The site on this Deinococcus response regulator poses a mixed chemical problem: greasy side chains on helices and loops lie among charged groups and exposed backbone. A binder has to cover the nonpolar surface without stranding polar atoms. Here the binder is a nanobody, and both chains are numbered sequentially, with no antibody numbering scheme.

Target sequence: MAVDQWGEARIPLIRQVLIVEDSAADTLLLEMAFAEQAPDVEVHSVIDGTTAVARCLSSDPPQLVVLDMHLPGEAGWDVLASLRRNVGASLQVVCWSSHAHPDEVQAVLDQGALAYLEKPLGLTGFADLVDTILTL

Starting nanobody: EVQLVESGGGLVQTGGSLRLSCTASGSPIKRYKIGWYRQVPGTQYELVAGINGIGSTKYEDSVKGRFTISRDNAKNTLYLQMNSLKPEDTGMYYCAGRRIIDEEYSWGQGTQVTVSS

All structures and binding changes come from a model's assessment of each interface, and none is measured. Each mutant is built from and compared with the reference, the best design so far.

## Mutant 1: CDR3 trio

What's the binding verdict on I100F, I101S and D102N together?

Prediction: Unfavorable, with weaker binding. In the reference, Ile100 packs against target Ile14, Leu134 and Leu136, Ile101 meets target Ala38, Val41 and Leu134, and Asp102 grazes target Leu13. The mutant cannot be placed reliably. Reshaping this nonpolar contact may be costly, but no single mutation can be blamed.

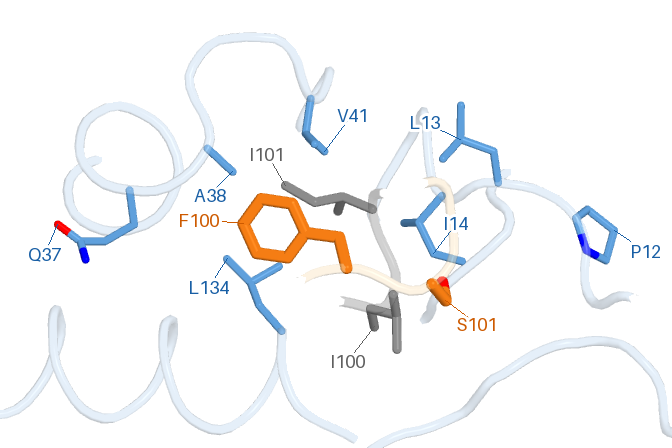
I100F and I101S, overlaid on the reference pose near target Ile14, Val41 and Leu134, with old side chains gray, new ones orange and target residues blue. These views use one predicted model apiece and draw its polar contacts as dashes; the description keeps to bonds found in a majority of the models.

## Mutant 2: position 54

Might the I54L mutant be expected to bind more poorly?

Prediction: No; it should bind better. In CDR2, Ile54 rests on target Leu136, while leucine also reaches target Leu117 and Thr132. Branching farther from the backbone probably lets the same volume cover more surface. I54L joins the reference.

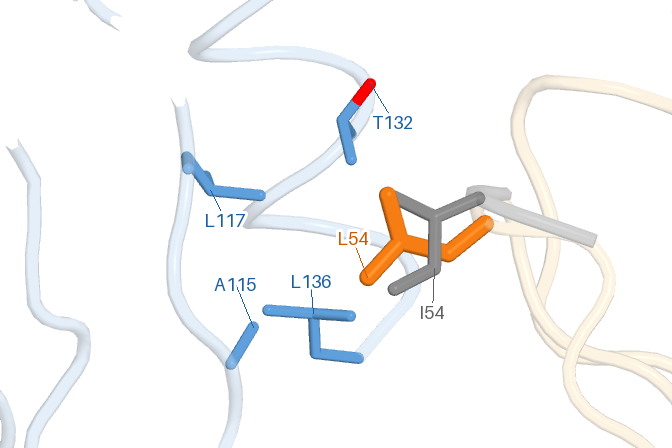
I54L beside target Leu117, Thr132 and Leu136.

## Mutant 3: position 100

Which is predicted to bind more tightly, I100E or the reference?

Prediction: The reference, by a wide margin. CDR3's Ile100 sits among target Ile14, Ile133, Leu134 and Leu136, hydrogen-bonding backbone to backbone with Ile14 and Leu134. Glutamate leaves no dependable pose, plausibly because its charge would have to shed water in greasy surroundings.

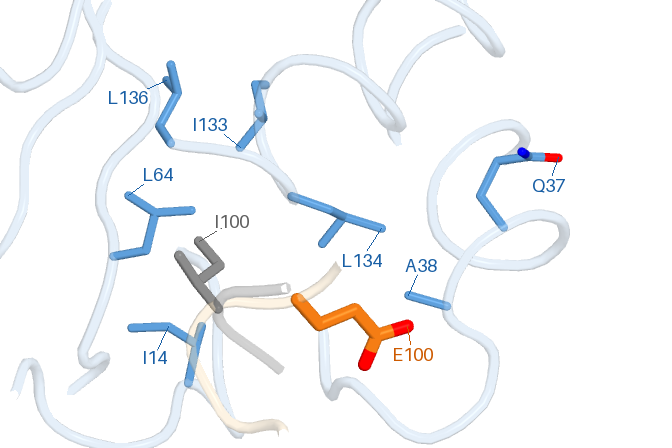
I100E, overlaid on the reference pose, among target Ile14, Ile133, Leu134 and Leu136.

## Mutant 4: position 103

Good or bad for binding: E103R?

Prediction: Bad. Glu103 in CDR3 only brushes target Arg10 and Leu13, yet with arginine the docking becomes uncertain. Such light contact explains little, though repulsion from Arg10 is possible.

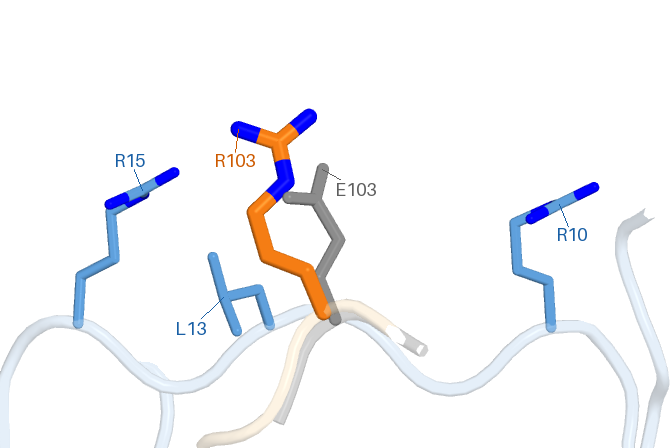
E103R near target Arg10, Leu13 and Arg15.

## Mutant 5: position 99

Is R99N expected to gain affinity?

Prediction: No, it reduces affinity sharply. CDR3's Arg99 packs on target Leu134, and the asparagine mutant has no trustworthy placement. Arginine's long hydrocarbon stem may supply a contact that a short amide cannot.

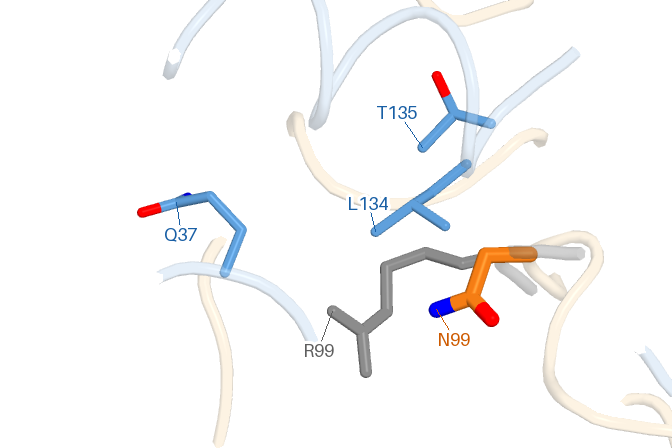
R99N near target Gln37, Leu134 and Thr135.

## Mutant 6: position 50

What does G50S do to predicted binding?

Prediction: Nothing notable. In CDR2, Gly50 skims target Trp6, whereas serine skims target Glu8. Binder Lys33 gives up target Trp6, Thr135 and Leu136 for a salt bridge with Glu8, and framework Tyr37 gains contacts with Trp6 and Glu8. The exchanges appear to cancel, and the reference keeps glycine.

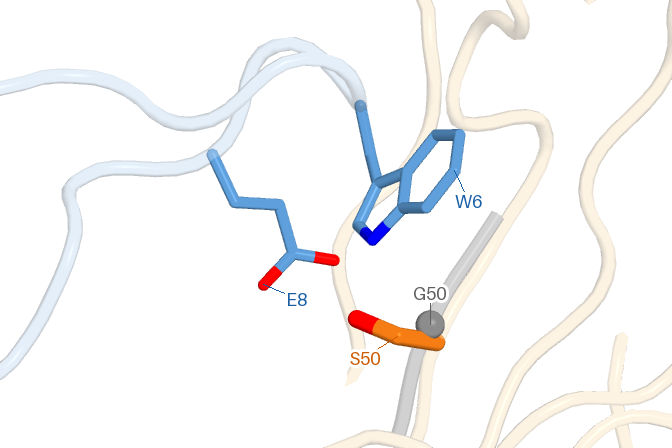
G50S beside target Trp6 and Glu8.

## Mutant 7: positions 33, 53 and 101

How should K33R, G53T and I101F together affect binding?

Prediction: Very unfavorably. In the reference, CDR1's Lys33 packs on target Trp6 and Thr135 and hydrogen-bonds to the Leu136 backbone. The backbone of CDR2's Gly53 bonds to target Thr135, and Ile101 touches target Leu134. Every replacement is larger, so crowding could explain why no convincing complex emerges, but their effects are entangled.

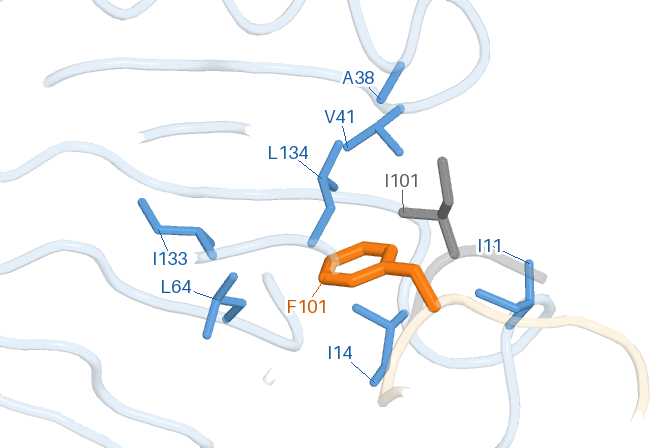
I101F, one of this mutant's mutations, near target Ala38, Val41 and Leu134.

## Mutant 8: position 101

Might I101F alone be expected to bind more poorly?

Prediction: Yes, far poorer binding is expected. Ile101's packing on target Leu134 gives way to an unresolved pose, suggesting too little room for a rigid ring. This mutation could account for the previous result by itself, though that does not clear K33R or G53T.

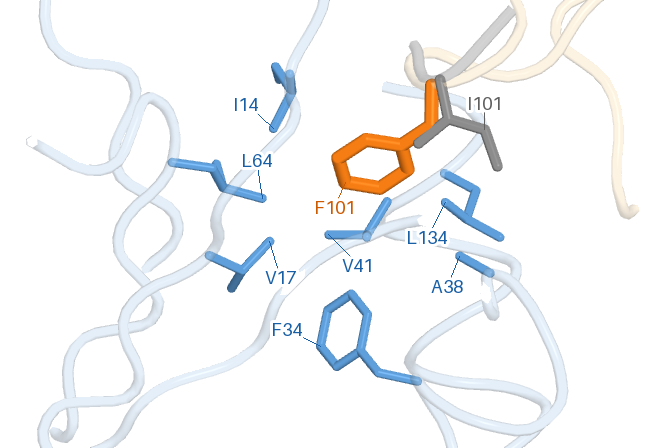
I101F among target Phe34, Ala38, Val41 and Leu134.

## Mutant 9: positions 32, 33 and 50

Which should bind more tightly, the reference or a mutant with Y32W, K33S and G50Y?

Prediction: The reference, by far. Its Tyr32 in CDR1 grazes target Thr135, and Gly50 lies just against target Trp6. The mutant enlarges both and removes the lysine reaching target Trp6, Thr135 and Leu136. Its position is uncertain; added bulk, lost reach or both may be responsible.

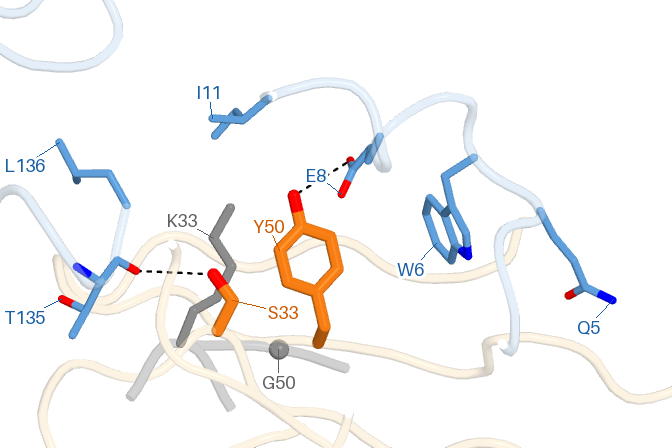
K33S and G50Y near target Trp6, Glu8, Thr135 and Leu136.

## Mutant 10: positions 33, 100 and 105

Good or bad for binding: K33R, I100R and Y105L?

Prediction: Very bad. CDR3's Tyr105 has no steady target contact in the reference, whereas Lys33 and Ile100 both pack and hydrogen-bond. No reliable pose remains. A charge in Ile100's nonpolar seat is a natural suspect, as with I100E, but is not isolated here.

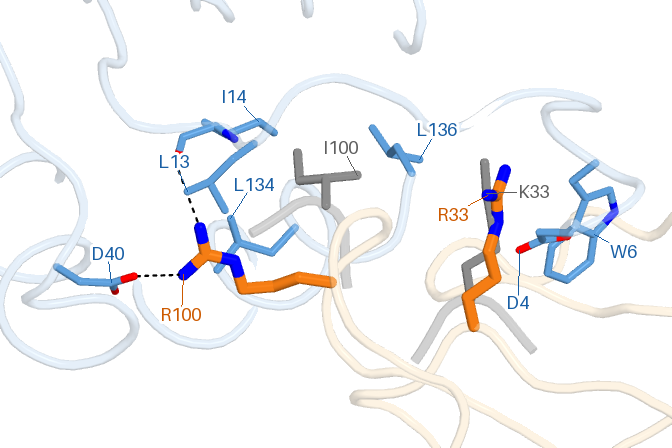
I100R and K33R near target Trp6, Ile14, Leu134 and Leu136.

## Mutant 11: position 54

Is L54F predicted to raise affinity?

Prediction: No, affinity falls steeply. Binder Leu54 fits against target Leu117, Thr132 and Leu136, while phenylalanine yields no settled arrangement. Since isoleucine, leucine and phenylalanine are all nonpolar, shape probably decides between them.

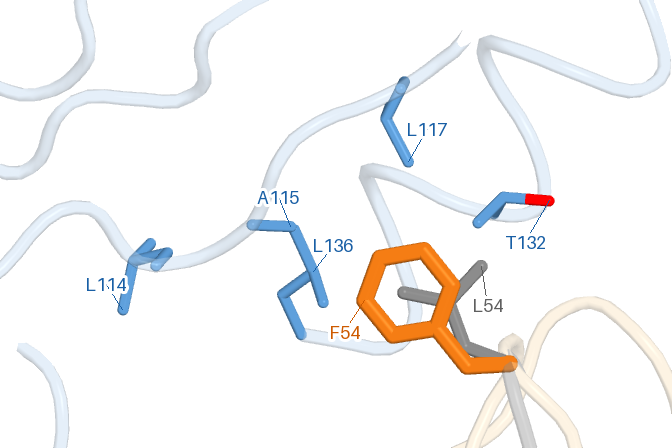
L54F beside target Leu117, Thr132 and Leu136.

## Mutant 12: position 31

What is R31Q expected to do to binding?

Prediction: It strengthens binding greatly. CDR1's Arg31 forms a salt bridge with target Asp131. Glutamine hydrogen-bonds to that aspartate instead, packing on it and on target Leu134. Binder Lys30 takes over the salt bridge, and binder Asn52 gains contact with target Thr135. The neutral amide seems to fit more closely while letting its neighbor supply the charge. R31Q is carried forward.

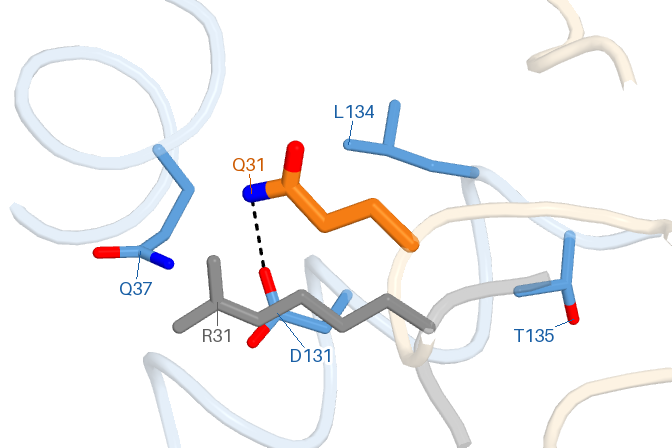
R31Q near target Asp131, Leu134 and Thr135.

## Mutant 13: positions 56, 101 and 102

What's the verdict on S56T, I101T and D102E together?

Prediction: Favorable, with stronger binding. Binder positions 56 (CDR2) and 102 still only brush target Trp6 and Leu13, respectively. Thr101 keeps target Val41 but loses isoleucine's contacts with Ala38 and Leu134.

Elsewhere, binder Gln31 gains a hydrogen bond to the target's Gln37 backbone, Lys33 pairs with target Glu8, and Tyr37 bonds to target Trp6. Binder Lys30, Asn52 and Arg98 lose contacts with target Asp128, Thr135 and Arg10, respectively. The benefit may come from this resettling and cannot be assigned to one mutation. All three enter the reference.

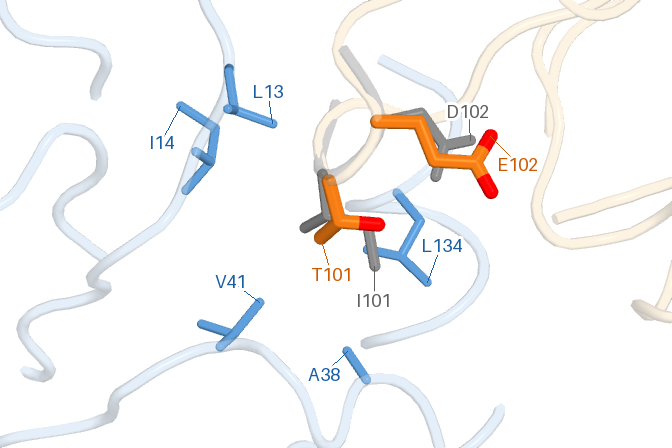
I101T and D102E near target Leu13, Ala38, Val41 and Leu134.

## Mutant 14: position 31

Might Q31S be expected to bind more poorly?

Prediction: Yes, much more poorly. Serine still touches target Asp131 but loses glutamine's hydrogen bonds to Asp131 and the Gln37 backbone, along with its packing on Leu134. It is probably too short to span them. Binder Tyr37 also loses its bond to target Trp6, and new contacts from binder Lys30, Asn52 and Leu54 do not compensate.

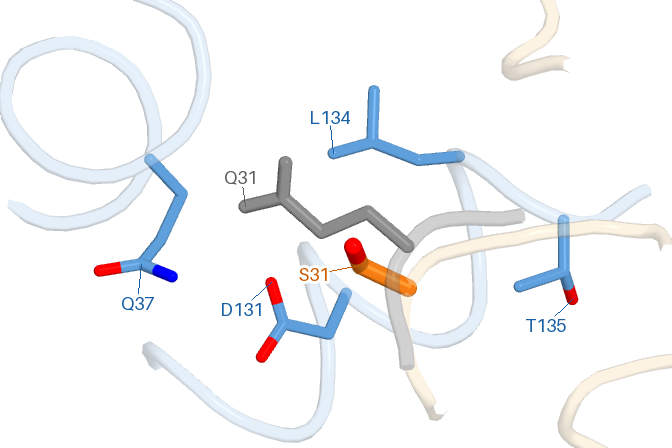
Q31S near target Gln37, Asp131 and Leu134.

## Mutant 15: position 30

Which is modelled to bind more tightly, K30L or the reference?

Prediction: The reference does. In CDR1, both Lys30 and leucine pack on target Asp131, but only lysine forms a salt bridge. With packing preserved, the missing charge is the likely cause.

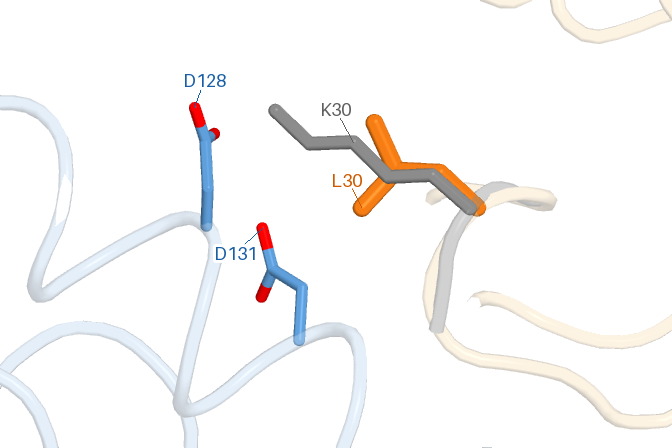
K30L near target Asp128 and Asp131.

## What the predictions favor

The best design carries R31Q, I54L, S56T, I101T and D102E. Its interface is modelled with confidence, and it is predicted to bind far better than the starting nanobody.

Final nanobody: EVQLVESGGGLVQTGGSLRLSCTASGSPIKQYKIGWYRQVPGTQYELVAGINGLGTTKYEDSVKGRFTISRDNAKNTLYLQMNSLKPEDTGMYYCAGRRITEEEYSWGQGTQVTVSS

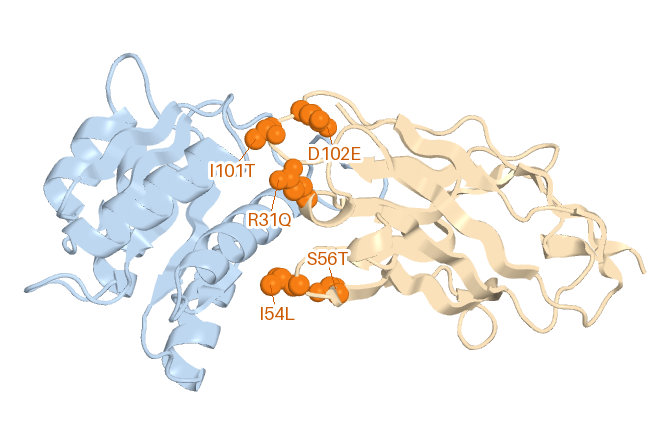
The final complex, with the target pale blue, the binder pale orange and side chains that differ from the start as orange spheres.

On the target's nonpolar surface, the predictions favor aliphatic packing: binder Ile100 against target Ile14, Ile133 and Leu134, secured by backbone hydrogen bonds, and binder Leu54 against target Thr132 and Leu136. Binder position 99 prefers long arginine to asparagine beside target Leu134, and position 101 accommodates isoleucine or, with its companion mutations, threonine.

At target Asp131, they favor a positive charge at binder position 30 and glutamine's neutral reach at 31. Binder Glu103 pairs with target Arg10, while Lys33, Tyr37, Leu47 and Lys58 surround target Trp6, although their separate contributions are untested.

The changes to avoid, by these predictions, are phenylalanine at binder position 54 or 101, a charge at 100, arginine at 103, leucine at 30, and short polar replacements such as serine at 31 or asparagine at 99.